# Side-chain substitutions in an antibody against a DUF1918 protein

## The starting design

The starting design was an antibody Fv of 226 residues, modelled against a DUF1918 domain-containing protein from Arthrobacter.

Target: MTLPTITATPTRIRNLGALRRGDAVEARIENDVQYRGRVVRTAPGVGLVWIREDEGGDRRTVSQSDYSIWRVPEVA

Starting design: VH: QVQLVQSGAEVKKPGASVKVSCKAFGYIFGDLEIHWVRQAPGQGLEWVGWILLNLPVTNYAQKFQGRVTMTRDTSISTAYMELSRLRSDDTAVYYCARLSDDTDAYDIWGQGTMVTVSS VL: DIQMTQSPSSVSASVGDRVTIACRASESVDDDLNWYQQRPGKAPQLLIYAADNLHSGVPSRFSGSGSGTDFTLTINSLQPEDFATYYCQQDLNSLLTFGGGTKLEIK

Predicted structure:
């Protein structure tokens, strides 16, 4: 008997205050992923999130005015 | 390696403005986030706001909205805080501090700038 | 706004004593809580970051603990140079709030 596969899709986060340090996120333009990383800090009042990019480990400032922010569910 | 050096002490009359500078040494400017914190004589620490040096973004504590302006000059790695319509309870030491990219903690502080507001 | 309440506001202690300082947040700040030491006439210096991590160069007699709303700073075997004012600070959502401070005085 095969257990059902539980898949969770990325969800758009409009309120950056819902993000926590370590959350996996994507920054997208017109649904095209530009950056992937882990949340370092947020400033919801000015529409910013800082991420540590998965590729290269750079710290990147991401503005909601330029990108949509998507939380990626963790796969254990 | 990183050092923050602030401008000298200021004496001002009520109603005037003051502009304090904070120059960064030993750092590549584009990653610097500068916070301003003040301390009235005998009192605790009070956050004023922060500015990014690589983007034109500021965030001020609500108490200072309308009276504080934070700016930067990226060509000389310098952040500024200007406080207007000064009153005697603005008398304080004003510190700048940076956020460490590695630890996300405020590990480098300027030496402080005393601003005295008196008639 | 997240309010940070420190207690006690002052404490008298002797060299060699163990001192505990408390900090309470009005809502959860997870582990986004820092501790600073400020000696008279000097800028604050980072002691502890992310609730329980010692900053480089800080003596091991300092330790931090807690998460959520309740945090403590402990100084084991107090030394003469530890007589200073201590502040907790949170920066959740990049909005900083400091505790009111705890002045540690020699008895």
């Amino acid at each position: 008997m095969t257990l059902p596969t539980i898949t969770a899709t990325p969800t758009r986060i409009r309120n950056l205050g819902a993000l926590r340090r370590g959350d996996a996120v994507e920054a997208r333009i017109e649904n095209d992923v530009q950056y992937r990383g882990r949340v370092v800090r947020t400033a919801p009042g000015v529409g910013l999130v800082w991420i540590r990019e998965d590729e290269g480990g750079d710290r990147r400032t991401v503005s909601q005015s330029d990108y949509s922010i998507w939380r990626v569910p963790e796969v254990a | 390696q990183v050092q923050l050096v602030q401008s000298g002490a200021e004496v001002k009359k009520p109603g005037a403005s003051v502009k304090v500078s904070c120059k960064a040494f030993g750092y590549i400017f584009g990653d610097l986030e500068i916070h301003w914190v003040r301390q009235a004589p005998g009192q605790g620490l009070e956050w004023v706001g922060w500015i990014l040096l690589n983007l034109p973004v500021t965030n001020y504590a609500q108490k200072f909205q309308g009276r504080v302006t934070m700016t930067r000059d990226t060509s000389i790695s310098t952040a500024y805080m200007e406080l207007s319509r000064l009153r005697s309870d603005d008398t304080a030491v004003y510190y700048c501090a940076r956020l460490s990219d590695d630890t996300d903690a405020y590990d480098i502080w300027g030496q402080g700038t005393m601003v005295t507001v008196s008639s | 706004d997240i309010q940070m309440t420190q207690s006690p506001s002052s404490v008298s202690a002797s060299v060699g004593d163990r001192v505990t300082i408390a900090c309470r947040a009005s809502e959860s700040v997870d582990d986004d809580l820092n501790w600073y030491q400020q000696r008279p006439g000097k800028a604050p210096q980072l002691l502890i970051y992310a609730a329980d991590n010692l900053h480089s160069g800080v003596p091991s007699r300092f330790s931090g603990s807690g998460s959520g709303t309740d945090f403590t700073l402990t100084i084991n075997s107090l030394q003469p140079e530890d007589f200073a004012t201590y502040y907790c600070q949170q920066d959740l959502n990049s909005l900083l709030t400091f505790g009111g401070g705890t002045k540690l005085e020699i008895k």

All structures and binding outcomes here are computed predictions, with no affinity measurements behind them. The prefixes H: and L: mark the heavy and light chains, and unprefixed residues belong to the target. Numbering is sequential along each chain and follows no antibody scheme.

The Fv sat across the target's strands and neighbouring loops. On a hydrophobic patch, H:Trp50 lay against Ala43, Val46 and Trp50, supported by H:Leu52, H:Val57 and H:Asn59. Acidic residues formed salt bridges with arginines: H:Glu33 with Arg41, H:Asp101 and H:Asp104 with Arg59, L:Asp30 with Arg20, and L:Asp32 with Arg21. L:Asn93 and L:Ser94 hydrogen-bonded to Thr42.

Each trial was compared with the baseline, the best design up to that point.

## Trial 1: H:Asp104Glu

H:Asp104, in CDR-H3, formed a salt bridge with Arg59. With glutamate there, predicted binding was improved, and the variant became the baseline.

H:Glu104 bridged both Arg41 and Arg59 and lay against them and Val40. Arg59 also exchanged its salt bridge with H:Asp101 for one with H:Glu33. The extra methylene probably let the same charge reach more of the arginine-rich surface.

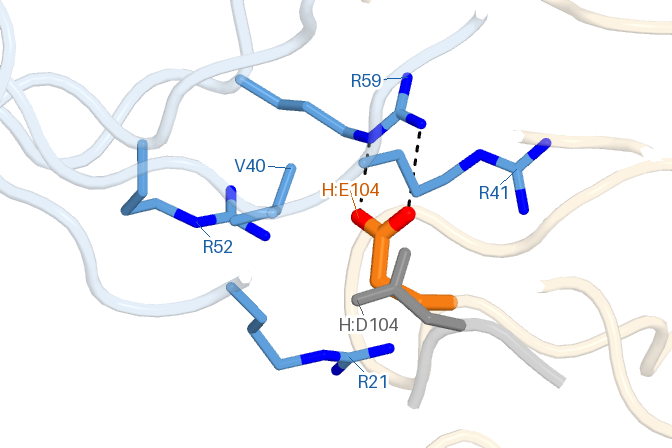
H:Asp104Glu, with the old side chain gray, the new one orange, and target residues including Val40, Arg41 and Arg59 blue. Throughout, dashed lines are the polar contacts of just the one model drawn; a bond that most other predictions lack is treated as absent in the text.

## Trial 2: H:Glu104Lys + L:Asp30Ser

H:Glu104 paired with Arg41 and Arg59, while L:Asp30 in CDR-L1 now only grazed Arg20. The predicted effect was negative, and the baseline stood.

The lysine hydrogen-bonded to the Val40 backbone but lost both salt bridges and lay near Arg21. The serine made no lasting contact. Charge repulsion is a plausible cause, although neither substitution was tested alone.

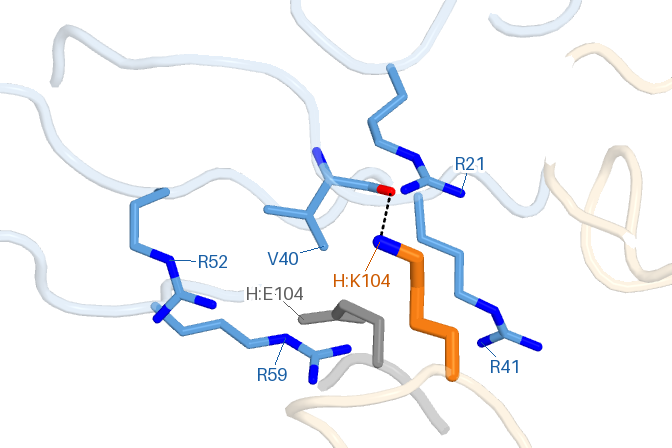
H:Glu104Lys with target Arg21, Val40, Arg41 and Arg59.

## Trial 3: H:Asp31Ser + H:Asp101His

H:Asp31 in CDR-H1 hydrogen-bonded to Thr61. H:Asp101 in CDR-H3 rested on Arg59 and bonded to Arg52 through its own backbone. By the model, the variant was more likely to bind, and both substitutions were carried forward.

The serine let go of Thr61, whereas the histidine kept the aspartate's contacts and added a hydrogen bond to Arg59. That bond may have helped, but this trial could not separate the two changes.

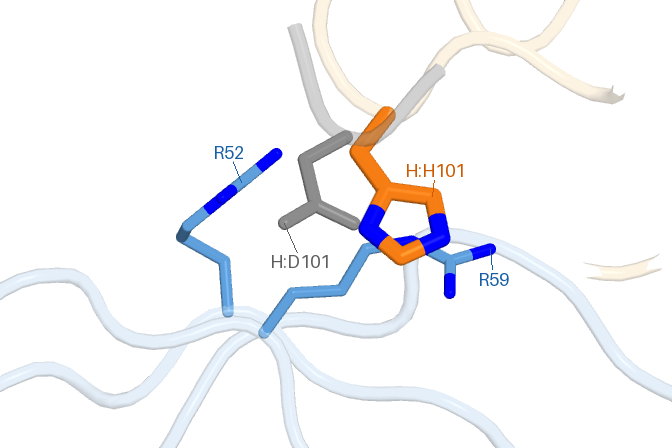
H:Asp101His with target Arg52 and Arg59.

## Trial 4: H:Glu33Asn

In this baseline, H:Glu33 of CDR-H1 leaned on the target's Trp50. Predicted binding was essentially unchanged, and the substitution was not kept. The shorter, neutral asparagine only brushed the ring, suggesting that this packing contributed little.

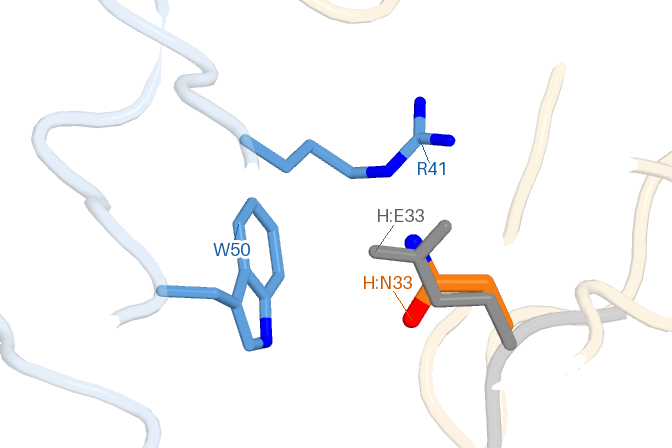
H:Glu33Asn with target Arg41 and Trp50.

## Trial 5: H:Trp50Leu + L:Ser94Asp

H:Trp50 in CDR-H2 covered Ala43, Val46 and Trp50. L:Ser94 in CDR-L3 bonded to the Thr42 backbone and touched Ala43. Predicted binding was greatly reduced, and the pair was discarded.

The model could not place the antibody reliably, so no new contacts can be described. Leucine may have left the hydrophobic patch underfilled, or aspartate may have buried a charge against the backbone. Either or both could be responsible.

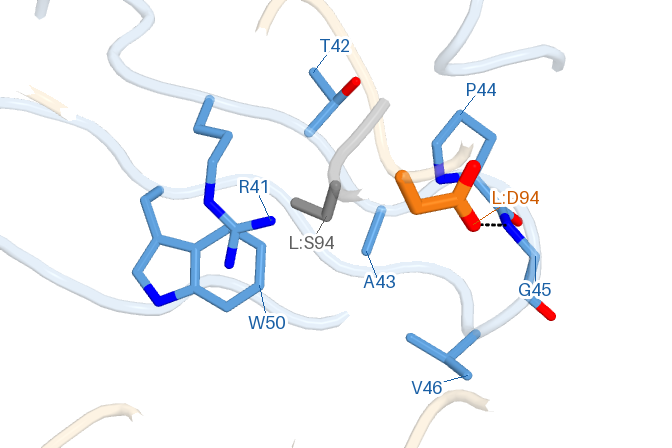
L:Ser94Asp with target residues including Arg41, Thr42 and Ala43.

## Trial 6: L:Asp91Pro

L:Asp91 in CDR-L3 made a salt bridge with Arg41. The proline variant was less likely to bind, by the model, and was set aside.

Proline had no stable target contact. H:Glu104 also lost its bridge to Arg41, and H:Glu33 its packing on Trp50. Removing the charge probably mattered, though proline may also have distorted the loop.

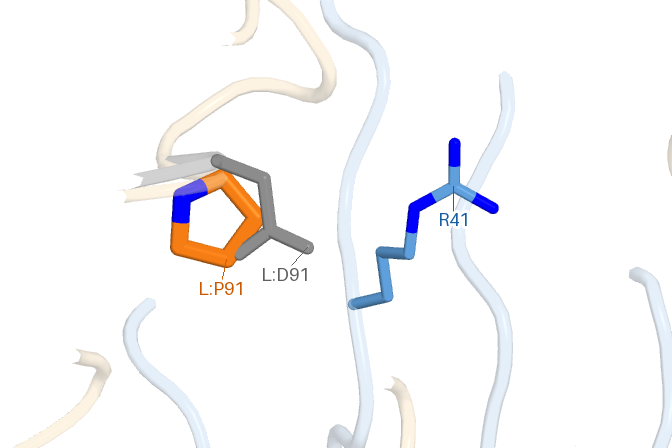
L:Asp91Pro with target Arg41.

## Trial 7: H:Glu33Asp

This substitution kept the charge of H:Glu33 but shortened the side chain that touched Trp50. The predicted effect was neutral, and glutamate stayed. Aspartate made no persistent contact, which again suggested, as with asparagine, that this packing was dispensable.

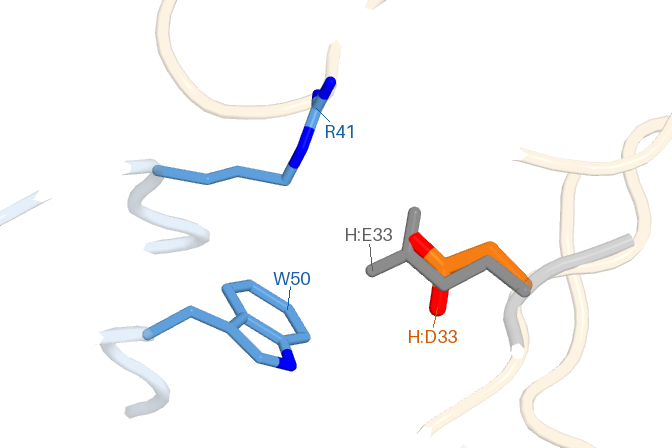
H:Glu33Asp with target Arg41 and Trp50.

## Trial 8: L:Leu92Val

L:Leu92 in CDR-L3 had only a glancing contact with Arg20. Valine left predicted binding about the same and was not adopted. It did not engage the target, and H:Glu33 came off Trp50. Both lost contacts were apparently marginal.

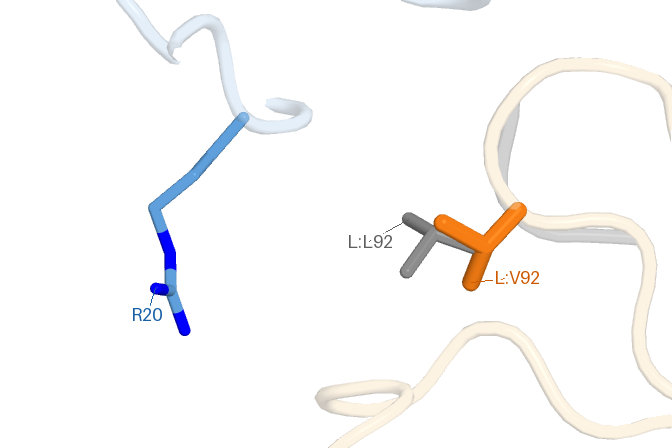
L:Leu92Val with target Arg20.

## Trial 9: H:Tyr106Leu

H:Tyr106 in CDR-H3 just reached Arg41. The predicted effect was positive, and leucine entered the baseline.

Leucine had no regular contact with the target. The bridge from H:Glu104 to Arg41 disappeared, as did the packing of H:Glu33 on Trp50. The contacts do not explain this improvement, though an effect on loop shape is possible.

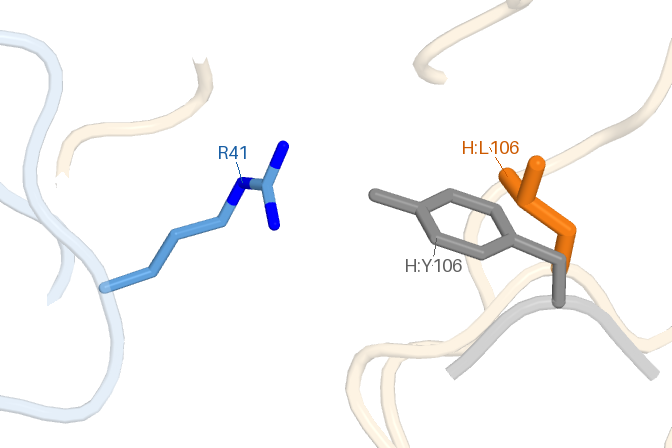
H:Tyr106Leu with target Arg41.

## Trial 10: L:Asp30Tyr

In the new baseline, L:Asp30 formed a salt bridge with Arg20, on a target loop. The variant was about as likely to bind, by the model, so aspartate remained. Tyrosine lay against Arg20 and hydrogen-bonded to it, perhaps offsetting the lost charge pair.

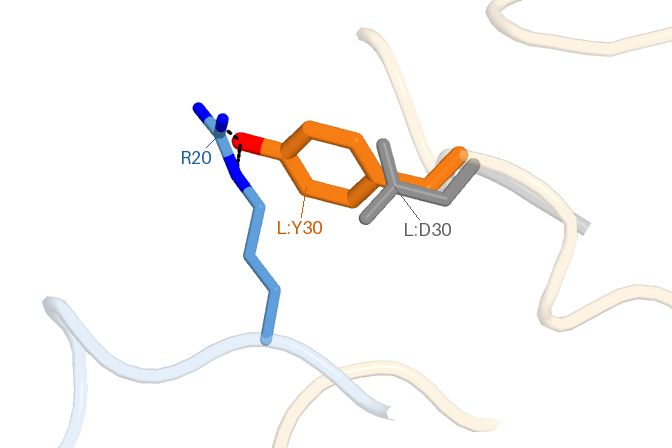
L:Asp30Tyr with target Arg20.

## Trial 11: H:Phe29Tyr

H:Phe29 in CDR-H1 had no sustained contact with the target. Predicted binding was effectively unchanged, and the baseline was retained. Tyrosine made none either, so its added hydroxyl presumably had no target partner within reach.

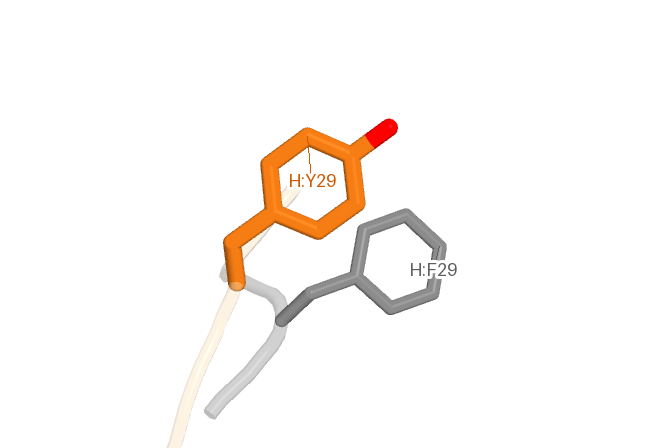
H:Phe29Tyr, with no target residue near enough to be drawn.

## Trial 12: H:Ser31Asp

H:Ser31 skimmed Arg59 and Thr61, and this substitution restored the starting residue. The predicted effect was neutral, and serine stayed.

Aspartate regained a hydrogen bond to Thr61 without evident benefit. This points to H:Asp101His as the useful part of trial 3, although the background now also carried H:Leu106.

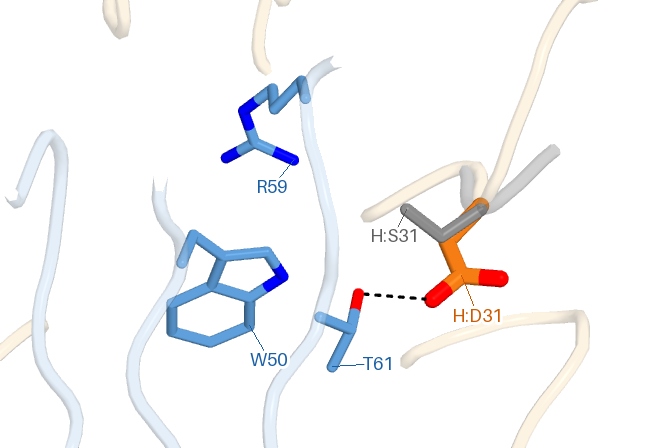
H:Ser31Asp with target Trp50, Arg59 and Thr61.

## Trial 13: H:Thr58Tyr + L:Ser94Lys

H:Thr58 in CDR-H2 lightly touched Val46. L:Ser94 hydrogen-bonded to Arg41 and the Thr42 backbone and sat against Ala43. Predicted binding was roughly unchanged, and neither substitution was kept.

Tyrosine stayed at the fringe of Val46. Lysine gave up the hydrogen bonds and came near the positive Arg59, but lay along Arg41, Ala43 and Trp50. Elsewhere, H:Glu33 and L:Asp30 lost their salt bridges, and packing around Arg41 rearranged. The new packing may have balanced these losses.

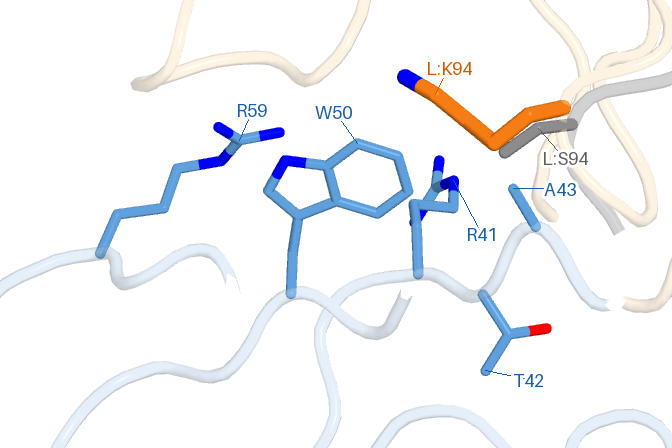
L:Ser94Lys with target Arg41, Thr42, Ala43, Trp50 and Arg59.

## Trial 14: L:Asn93Val

L:Asn93 in CDR-L3 hydrogen-bonded to Thr42 and rested on Pro44. By the model, valine made binding neither more nor less likely, and it was not retained. It preserved only the Pro44 contact, so the hydrogen bond seemed replaceable.

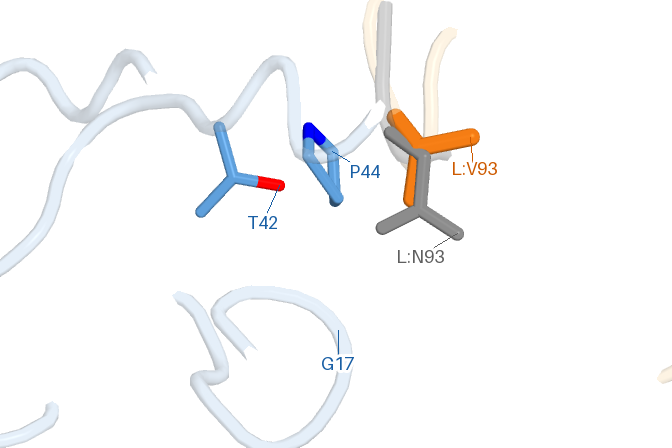
L:Asn93Val with target Gly17, Thr42 and Pro44.

## Trial 15: H:Leu99Asp

H:Leu99 in CDR-H3 lay against Arg41. The predicted effect was strongly negative, and leucine stayed.

Aspartate nevertheless formed a salt bridge with Arg41, while H:Glu104 gained one with Arg41 and H:Glu33 one with Arg59. These contacts do not account for the result. Possibly, stripping water from another carboxylate and crowding it among existing acids cost more than the bridges returned. Arginine also has a nonpolar stem, which leucine suits.

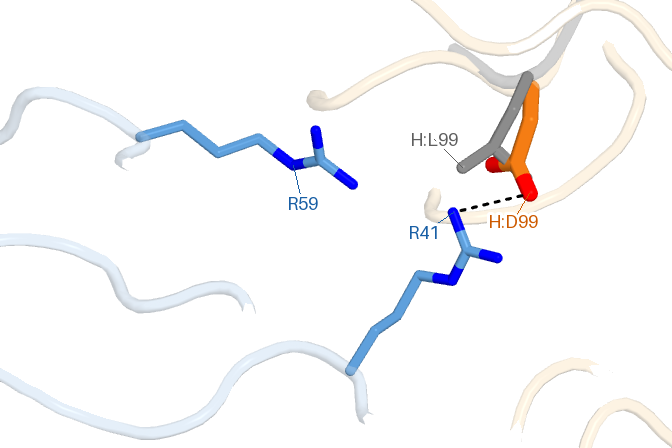
H:Leu99Asp with target Arg41 and Arg59.

## Trial 16: H:Glu104Lys + L:Asn93Ser

H:Glu104 touched Val40 and paired with Arg59, while L:Asn93 contacted Thr42 and Pro44. Predicted binding was sharply reduced, and the baseline held.

Lysine lay against Arg41 and again approached Arg21. H:His101 lost its contacts with Arg52 and Arg59 and met Trp50 instead, while H:Asp102 paired with Arg59. Serine kept only the Pro44 contact. Since valine had lost the same Thr42 bond harmlessly, and both variants with H:Lys104 fared worse, charge reversal is the likelier cause, though it was never isolated.

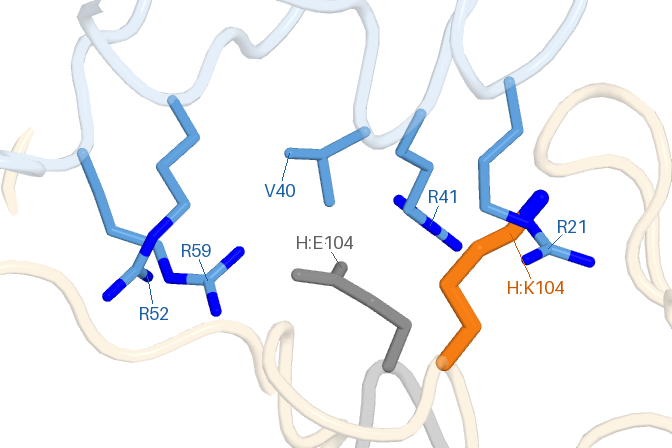
H:Glu104Lys with target Arg21, Arg41, Arg52 and Arg59.

## Trial 17: H:Leu55Ile

H:Leu55 in CDR-H2 made faint contact with Thr61. Predicted binding was about unchanged, and leucine was kept. Isoleucine touched Thr61 just as lightly, so branching probably mattered little at this edge.

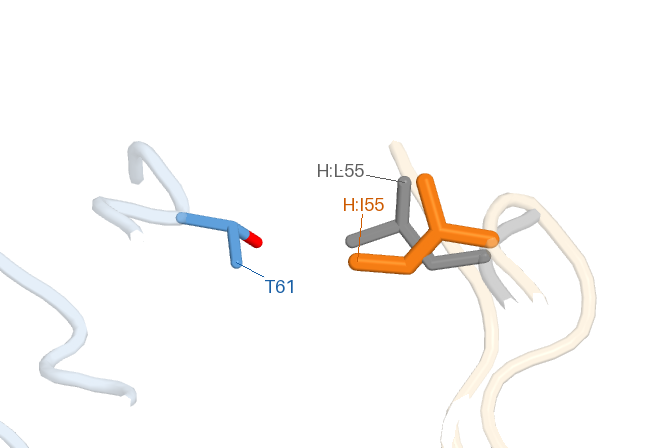
H:Leu55Ile with target Thr61.

## The final design

The best design of the series was the baseline from trial 9, carrying H:Asp31Ser + H:Asp101His + H:Asp104Glu + H:Tyr106Leu. Its predicted binding was greatly improved over the start, and its interface was modelled with confidence.

Final design: VH: QVQLVQSGAEVKKPGASVKVSCKAFGYIFGSLEIHWVRQAPGQGLEWVGWILLNLPVTNYAQKFQGRVTMTRDTSISTAYMELSRLRSDDTAVYYCARLSHDTEALDIWGQGTMVTVSS VL: DIQMTQSPSSVSASVGDRVTIACRASESVDDDLNWYQQRPGKAPQLLIYAADNLHSGVPSRFSGSGSGTDFTLTINSLQPEDFATYYCQQDLNSLLTFGGGTKLEIK

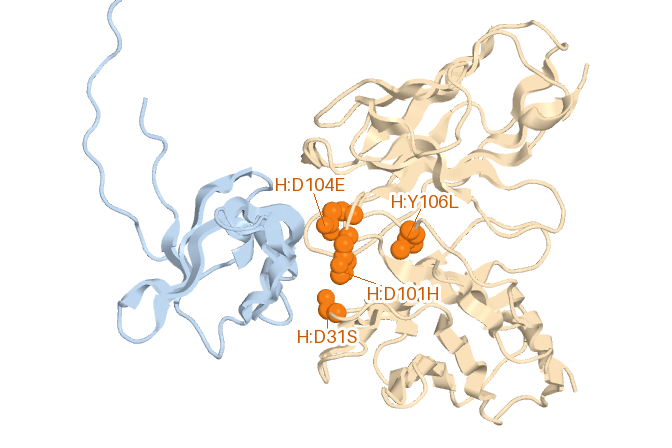
The final complex, with the target pale blue, the binder pale orange, and side chains that differ from the start as orange spheres.

## What this target wants from a binder

The predictions favored well-placed acids facing the target's arginines, especially H:Glu104 at Arg59 and L:Asp91 at Arg41. L:Asp32 paired with Arg21 but was never varied, and Arg20 accepted either L:Asp30 or L:Tyr30. Some positions beside arginines did better without an acid: nonpolar H:Leu99 against Arg41 and, probably, hydrogen-bonding H:His101 against Arg59. H:Leu106 was preferred to tyrosine for no reason visible in the contacts.

The favored design also covered Ala43, Val46, Leu48 and Trp50 with the large aromatic H:Trp50 and the aliphatic H:Leu52 and H:Val57, while L:Ser94 bonded to the Thr42 backbone. Heavy positions 29, 31, 33 and 55 and light positions 92 and 93 tolerated the single substitutions tried.

The predictions argued against aspartate at H:99, proline at L:91, the pair H:Trp50Leu + L:Ser94Asp and, most likely, lysine at H:104. On this arginine-rich surface, they favored acids combined with nonpolar packing, and extra salt bridges were no guarantee of better predicted binding.